# Fitting a nanobody to the charged helices of a DUF465 protein

A helical surface crowded with glutamate, lysine and arginine poses an awkward chemical problem. Water already suits those side chains, so a binder must repay the cost of displacing it, either with well-placed polar partners or by covering the nonpolar patches in between. The target here, a DUF465 domain-containing protein from Adhaeribacter, offered such a surface.

The target sequence, possibly one domain of the protein: MDKHAKLKELREHLAAFEEETQENNREVAAICQRMLDGKVYGDEANVISQKNSRLKSLEELKIKKRREIKEVESSLQQPLFKS

The starting nanobody (VHH): QVQLQESGGGLVQAGGSLRLSCAASGGRFRVYAFAWFRQAPGKAREFAAGISSSGSETDYEDSVKGRFTISRDNAKNTMYLQMNSLKPEDTAVYYCAADYQLDDDDDPRPETYNYWGKGTQVTVSS

Here is the predicted structure of the unmutated complex.
């Protein structure tokens, strides 16, 4: 697989992680607002805990993917004539 | 975010074959690793087969190895499980599961998958 195709693949993965991160952040914020508004206090703490655990996993995935992207990008910037 | 729907279950005689499908919508199909889990009555949900996001790596539980084949078709956003030489002990509800691929991941457990289908019943009569 050429390096440009690999970058496209890696960036597609990173975008997916970022999209899920944003969705989870919005969902946690919505749950917190419902609790502040005095809504039902069923399983909200468990749901928030599960989403925070997911957010931590997503952060680790994003860090690793950014590293992979940087490595491929560096391999594309080998100047032929460097002073 | 991704929604998974299984199909292809049913009743089949021992020695027969079935092909299960897992259609995915609402997500980036190519980014996900997929797995099939199964749950027999009164038992815990168990891994049966898994496939990497690229499709280049597959893994199988020992009791189905050589009989089941997992595959994926990115153009159709669908993952498949071909089940051959079926036995009565293969009777279970089969679940499609998805999550992002971690490196060369550990023993796949149900808690490592964030997205699940509702299941399809497979019954193998003797």
């Amino acid at each position: 697989m050429d390096k440009h195709a690999k970058l496209k693949e890696l960036r597609e993965h990173l975008a997916a992680f970022e999209e899920e991160t944003q969705e989870n952040n919005r969902e946690v914020a919505a749950i917190c607002q419902r609790m502040l508004d005095g809504k039902v206090y069923g399983d909200e703490a468990n749901v928030i805990s599960q989403k925070n655990s997911r957010l931590k996993s997503l952060e680790e995935l994003k860090i690793k993917k950014r590293r992979e992207i940087k490595e491929v990008e560096s391999s594309l910037q080998q100047p032929l004539f460097k002073s | 975010q991704v929604q998974l729907q299984e199909s292809g279950g049913g009743l089949v005689q021992a020695g027969g074959s079935l092909r299960l499908s897992c259609a995915a919508s609402g997500g980036r199909f190519r980014v996900y690793a997929f797995a099939w889990f199964r749950q027999a009555p009164g038992k815990a949900r168990e891994f049966a087969a898994g496939i990497s996001s690229s499709g280049s790596e597959t893994d199988y539980e020992d009791s189905v190895k050589g009989r089941f084949t997992i595959s994926r078709d990115n153009a159709k956003n669908t993952m498949y499980l071909q089940m051959n030489s079926l036995k009565p002990e293969d009777t279970a509800v089969y679940y499609c599961a998805a999550d992002y691929q971690l490196d060369d991941d550990d023993d796949p457990r149900p808690e490592t998958y964030n997205y699940w289908g509702k299941g399809t019943q497979v019954t193998v009569s003797s």

All structures, and all verdicts on whether a change helped, hurt or left binding alone, were computed rather than measured. Residues are numbered sequentially along each chain, not by an antibody scheme. A script chose the changes, and each step was built on the running best and compared with it.

## The CDR1 and CDR3 loops

The first step, R28N/R30K/D99M, was predicted to diminish binding sharply. In the binder's CDR1 loop, Arg28 and Arg30 had formed salt bridges with the target's Glu19 and Glu12, respectively, while Asp99 in CDR3 had paired with the target's Arg54. Lysine kept a positive charge, but asparagine and methionine were neutral, so lost charge pairing was a plausible cause. The variant could not be placed reliably on the target, and no single change could be blamed.

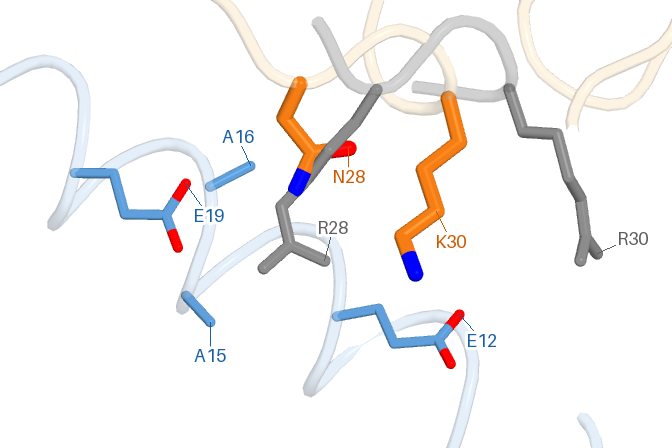
R28N and R30K are shown near the target's Glu12, Ala15, Ala16 and Glu19, with old side chains in gray, new ones in orange and target residues in blue. Here and below, any dashes link polar atoms that lie close in one sampled model; the text follows the consensus of the predictions, so the two can differ.

Next came D99Q/Y100L/D103W, all in CDR3, and the result was expected to be a far weaker binder. The binder's Tyr100 had nestled among the target's Ala16, Phe17, Glu20, Arg54, Leu58 and Leu61, hydrogen bonding to Glu20 and the Ala16 backbone. Leucine offered neither a ring nor a hydroxyl. The other changes removed the acids facing the target's Arg54 and Lys64, and no dependable model of the complex emerged.

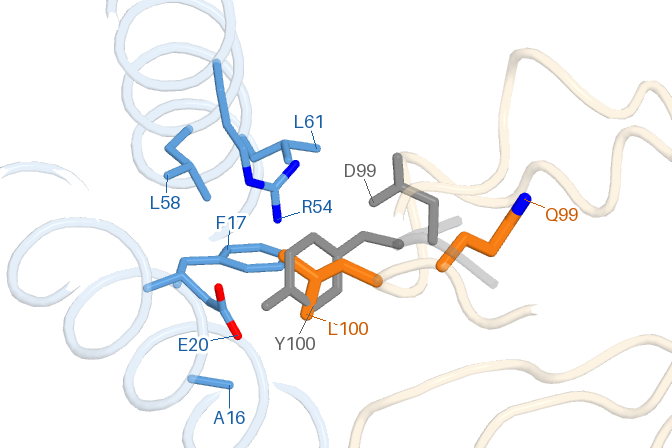
Y100L and D99Q appear with the target's Ala16, Phe17, Glu20, Arg54, Leu58 and Leu61.

D104E was computed to be neutral. This CDR3 position made no lasting contact with the target as either aspartate or glutamate, so the extra methylene apparently had little to act on. The starting design remained the running best.

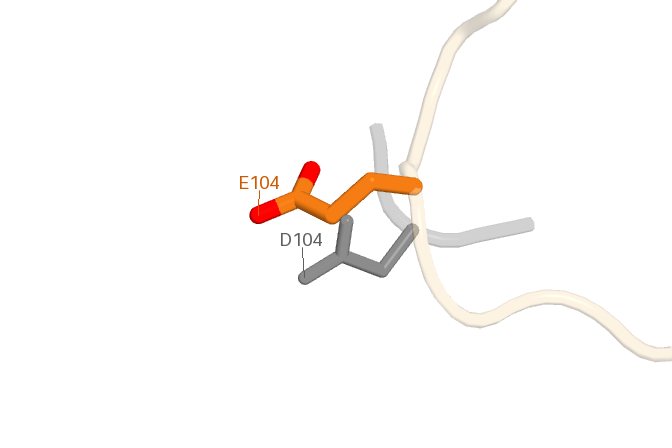
D104E is shown with no target residue close enough to draw.

D99A/Y100I/D103M was expected to reduce affinity greatly. Nonpolar side chains replaced the binder's partners for the target's Arg54, Glu20 and Lys64, and the variant had no convincing bound arrangement. Greasy groups probably could not compensate charged residues for the water they would lose on binding.

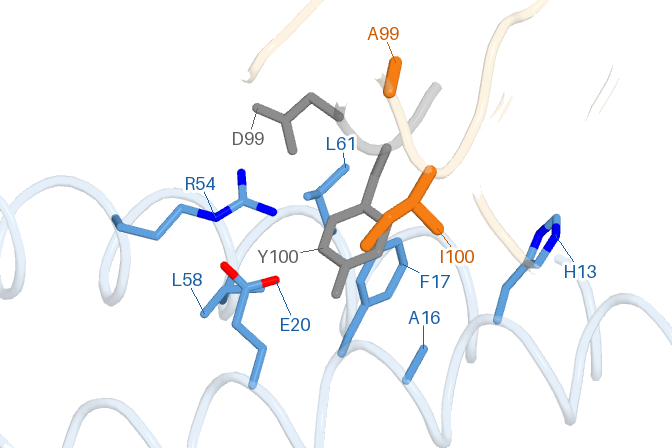
Y100I and D99A are drawn among target residues including Phe17, Glu20, Arg54 and Leu61.

D99L, made alone, was computed to be highly unfavorable. Leucine branches much as aspartate does but cannot form a salt bridge with the target's Arg54. Although the new contacts could not be established, this step isolated position 99 and suggested that its carboxylate mattered in its own right.

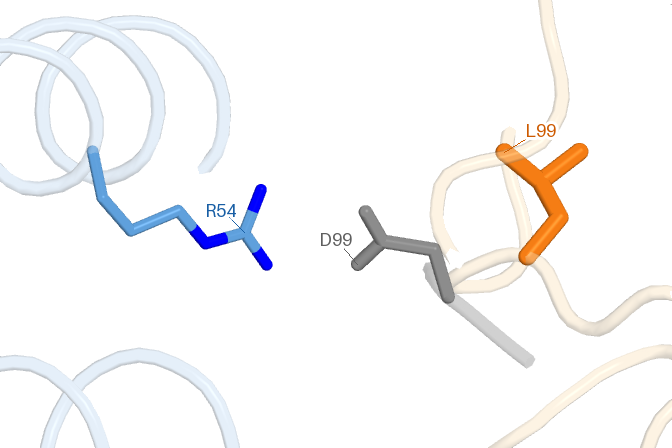
D99L is shown beside the target's Arg54.

## Around the target's Glu9 and Glu12

S56R, in CDR2, was predicted to boost binding. The binder's Ser56 had made no consistent contact, whereas arginine reached the target's Glu9 and formed a salt bridge. A long, positive side chain seemed to recruit an acid that serine was too short to engage. This variant became the running best.

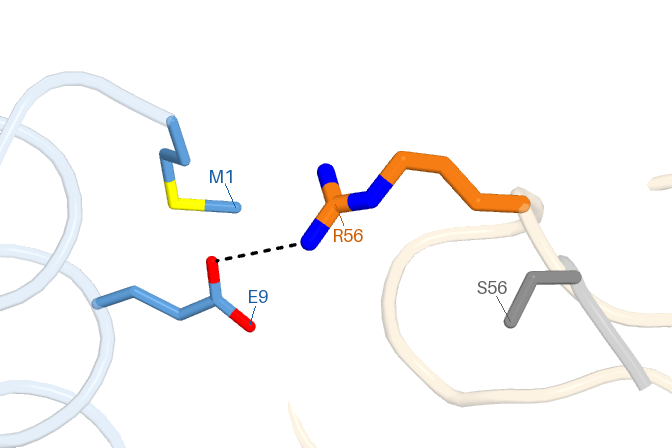
S56R appears with the target's Met1 and Glu9.

With Arg56 in place, R30P was expected to give a weaker binder. The binder's Arg30 by now only grazed the target's Glu12, and proline made similarly faint contact with the target's His13. Those contacts explained little. Losing a positive charge near an acidic helix, or constraining the CDR1 backbone, may have been responsible, and Arg30 stayed.

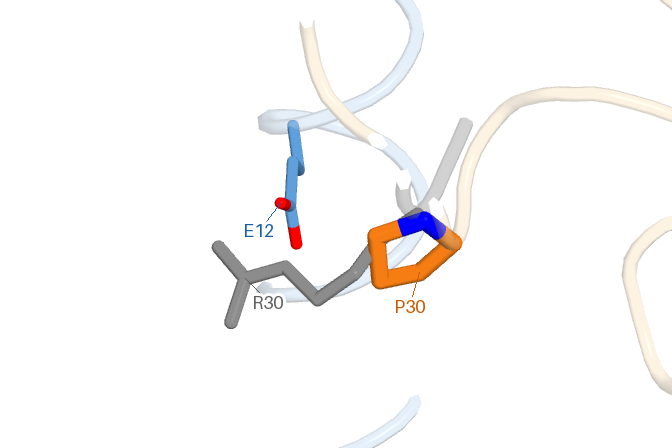
R30P is shown next to the target's Glu12.

## The patch between the helices and its flanks

V31A/Y100F/N114L was predicted to diminish binding severely. The binder's Val31 had rested against the target's Glu12, His13 and Ala16, and its Asn114, in CDR3, against the target's Arg54. Phenylalanine kept the ring at position 100 but lacked the hydroxyl that bonded to the target's Glu20. With three changes and no trustworthy complex, the cost could not be apportioned.

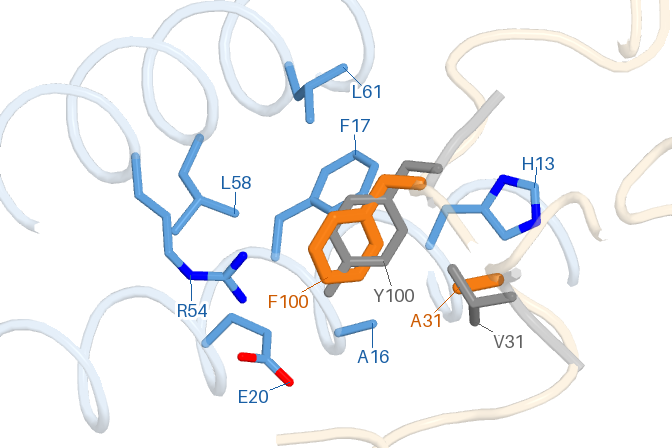
Y100F and V31A are drawn with target residues including His13, Ala16, Phe17 and Glu20.

The single change Y100K was expected to reduce affinity steeply. Lysine might in principle pair with the target's Glu20, but no reliable binding mode was found. A flexible, charged chain was probably a poor substitute for a flat ring against the target's nonpolar Phe17, Leu58 and Leu61.

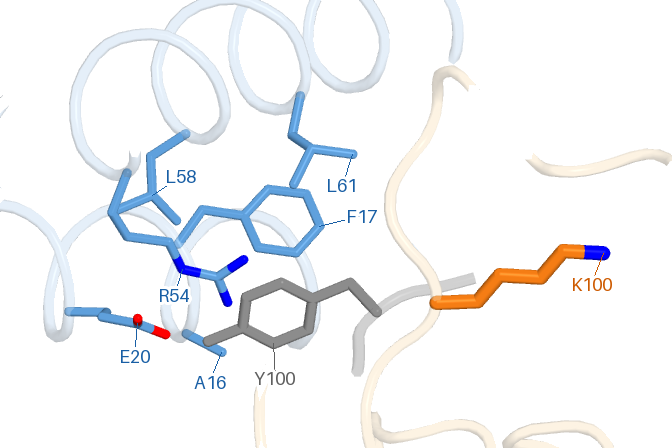
Y100K is laid onto the earlier design's pose, near the target's Phe17, Glu20, Leu58 and Leu61.

R28Y/Q101S/D103N was computed to be unfavorable. The binder's Arg28 had lain over the target's Ala16 and paired with its Glu19, while binder Asp103 had paired with target Lys64. The binder's Gln101 had only brushed the target's Leu61. Removing the charges seemed the likelier cause, though the variant's placement was too uncertain to confirm it.

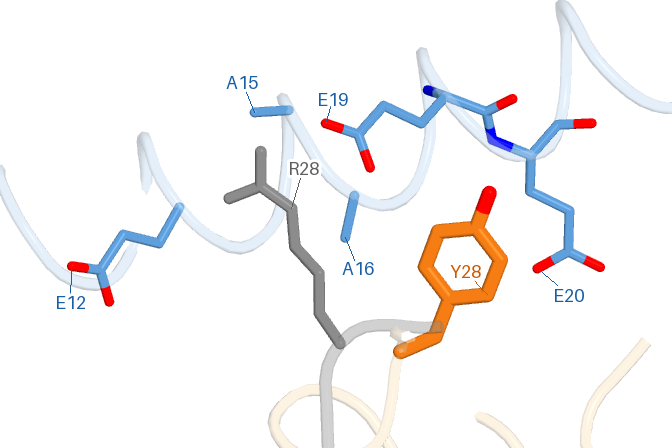
R28Y is shown with the target's Glu12, Ala15, Ala16, Glu19 and Glu20.

## The later part of CDR3 and the target's His13

D106E was predicted to leave binding about the same. Neither acid at this CDR3 position held a steady contact with the target, and the charge was unchanged. The running best still carried only S56R.

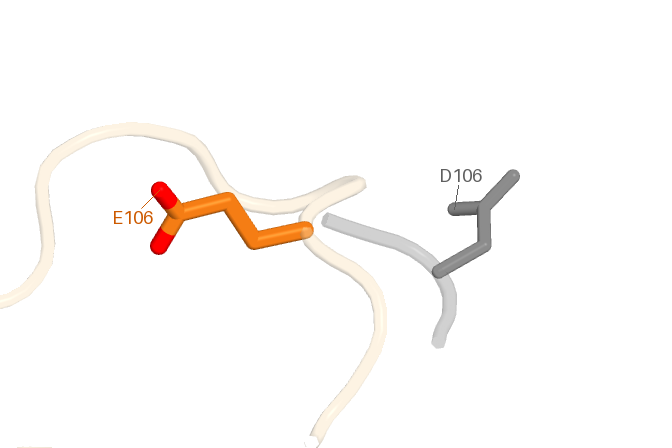
D106E is shown with the old binder laid onto the new pose and no target residue near enough to draw.

Y115H was expected to preserve affinity. The binder's Tyr115 had hydrogen bonded to the target's Glu20, while histidine merely skimmed that residue and the target's Arg54. Elsewhere, the binder's Leu102 gained contact with the target's Lys64, perhaps offsetting the loss. With no clear advantage, the change was not kept.

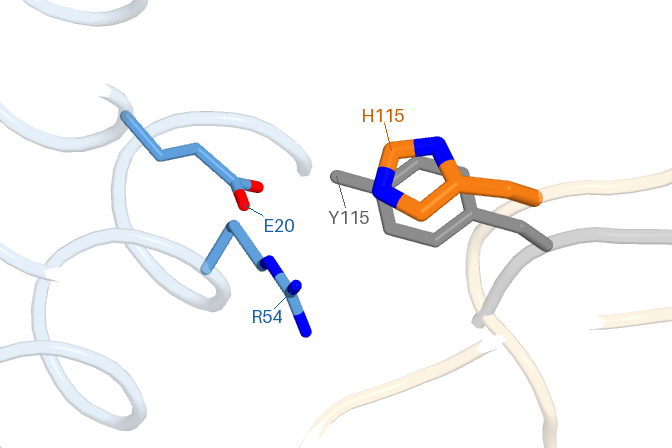
Y115H appears beside the target's Glu20 and Arg54.

V31A/S53T/D106E was expected to enhance affinity, and all three changes were carried forward. Where valine had touched the target's Glu12, His13 and Ala16, the binder's Ala31 touched only His13. In CDR2, Thr53 made the same marginal contact with that histidine as serine had, and the binder's Glu106 stayed unengaged.

The gains appeared at other positions. The binder's Arg30 settled against the target's Glu12 and made a backbone hydrogen bond to its His13, while binder Tyr100 regained contact with target Ala16. A smaller residue at position 31 may have let CDR1 sit closer, but no variant isolated that change.

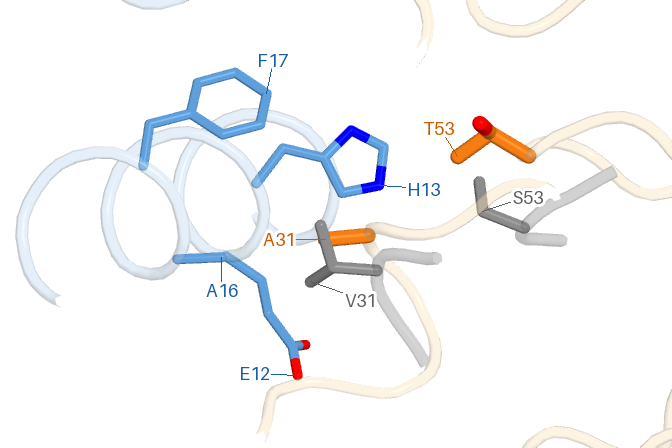
V31A and S53T are drawn with the target's Glu12, His13, Ala16 and Phe17.

## CDR3 against the target's Glu20 and Leu61

R28Y/D99Y/Y100F was computed to be strongly unfavorable. It removed the binder's charged partners for the target's Glu19 and Arg54, along with the hydroxyl directed at the target's Glu20. No credible complex was obtained. Extra aromatic surface apparently could not stand in for those polar interactions.

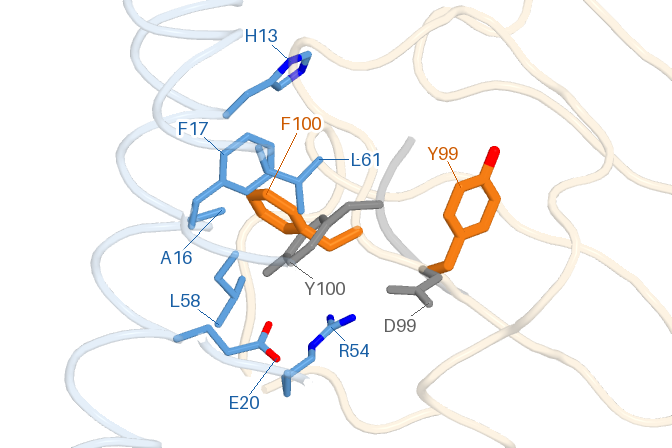
Y100F and D99Y are laid onto the earlier design's pose, with target residues including Phe17, Glu20 and Arg54.

F34V/Y100F/L102E was predicted to diminish binding. The binder's Phe100 kept the ring's packing but lost the hydrogen bond to the target's Glu20, which gained one from binder Tyr32. The binder's Leu102 had lain along the target's Glu60, Leu61 and Lys64, with a backbone hydrogen bond to that lysine. Glutamate still touched Lys64 and paired with the target's Lys65, but sat close to the like charge of its Glu68.

The binder also lost the bond from its Arg30 to target His13, and a salt bridge that its Asp104 had by then formed with target Lys65, although its Thr53 made fuller contact with His13. Position 34, in CDR1, had no persistent target contact in either form, so any effect there was presumably indirect. Any of the three changes could have contributed.

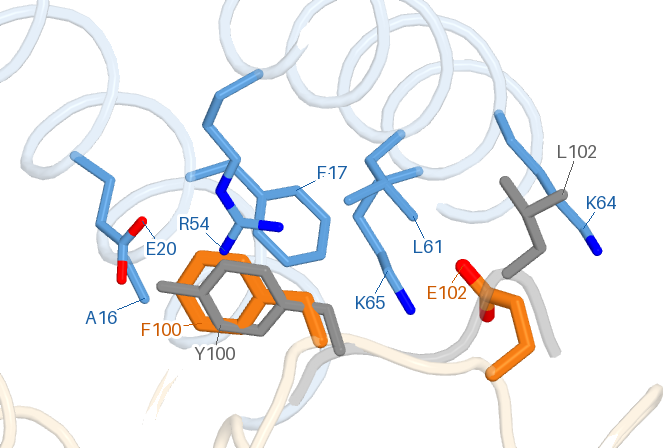
Y100F and L102E appear with target residues including Glu20, Leu61, Lys64 and Lys65.

The Y100N variant was expected to be a much weaker binder. Asparagine can donate a hydrogen bond, but it was probably too short to reach the target's Glu20 as tyrosine had, and too polar to cover the target's Phe17, Leu58 and Leu61. Its own contacts remained unresolved.

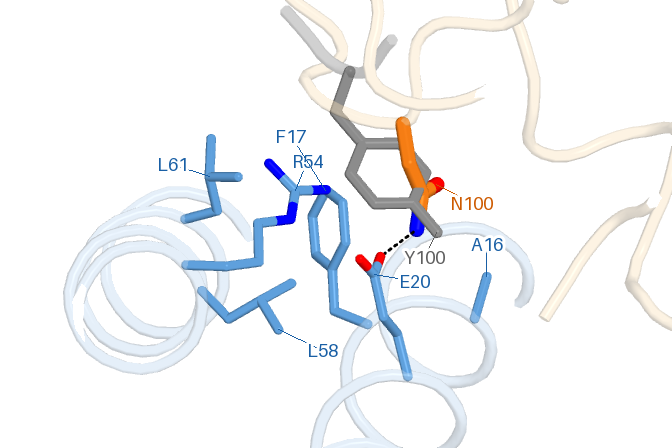
Y100N is shown among the target's Ala16, Phe17, Glu20, Arg54, Leu58 and Leu61.

## Beside the target's Arg54

N114Y was predicted to boost binding and joined the running best. Both asparagine and tyrosine leaned on the target's Arg54, so the partner was unchanged. An aromatic ring offers arginine a broader surface and the possibility of a cation–π interaction, which may explain the gain.

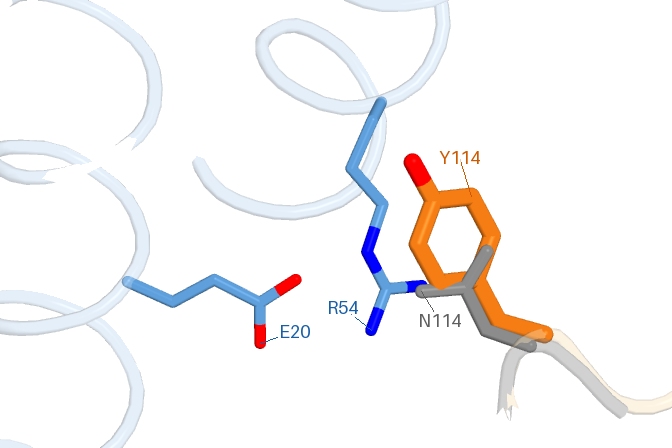
N114Y is drawn with the target's Glu20 and Arg54.

Y114P was expected to reduce affinity drastically. It removed the ring lying against the target's Arg54, and the complex could no longer be modelled with confidence. Since asparagine had been tolerated here, losing the ring was unlikely to be the whole story. Proline, with its restricted backbone and missing amide hydrogen, may have distorted the base of CDR3.

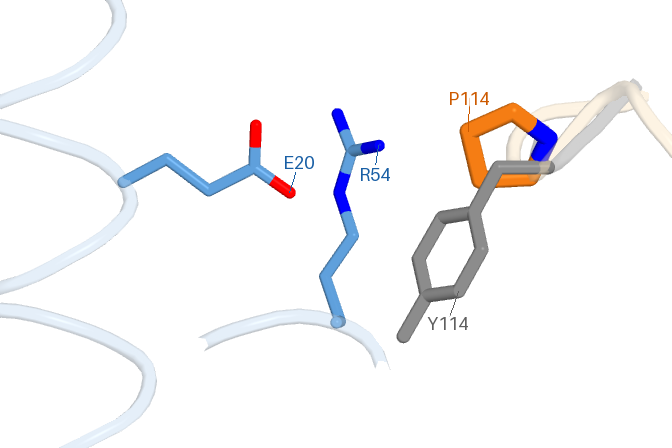
Y114P is drawn with the target's Glu20 and Arg54.

## The whole interface

The best design overall carried V31A/S53T/S56R/D106E/N114Y. It was expected to be a far stronger binder than the starting nanobody, and its interface was modelled with confidence.

Its sequence: QVQLQESGGGLVQAGGSLRLSCAASGGRFRAYAFAWFRQAPGKAREFAAGISTSGRETDYEDSVKGRFTISRDNAKNTMYLQMNSLKPEDTAVYYCAADYQLDDDEDPRPETYYYWGKGTQVTVSS

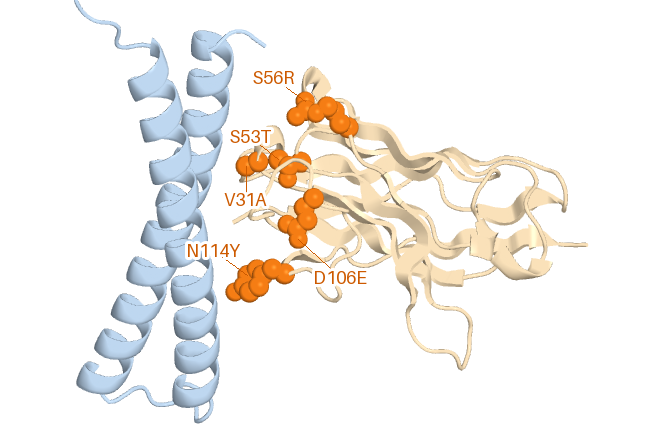
The whole final complex is shown with the target in pale blue, the binder in pale orange and the side chains that differ from the start as orange spheres.

Some contacts shifted along the way. The salt bridges from the binder's Arg56 and Asp103 were not among those in the final model. The binder's Asp104, initially unengaged, now paired with the target's Lys65 and hydrogen bonded to its His13, despite lying near the target's acidic Glu9.

The predictions favored an interface built around binder positions 99 and 100: an aspartate to meet the target's Arg54, and a tyrosine whose ring covered the target's Phe17, Leu58 and Leu61 while its hydroxyl bonded to Glu20. Around that core, they favored tyrosine at 114 and arginine at 56. A small residue at 31 suited the best design, though its benefit was seen only together with Thr53 and Glu106. Arginine at 28, facing the target's Glu19, and leucine at 102, along its Leu61, also looked worth keeping, but were only ever replaced alongside other changes.

The predictions argued against neutralizing position 99, trading the tyrosine at 100 for a side chain with only part of its chemistry, or putting proline at 30 or 114. Overall, they favored a binder that covered this target's nonpolar patch while giving the surrounding charges suitable partners.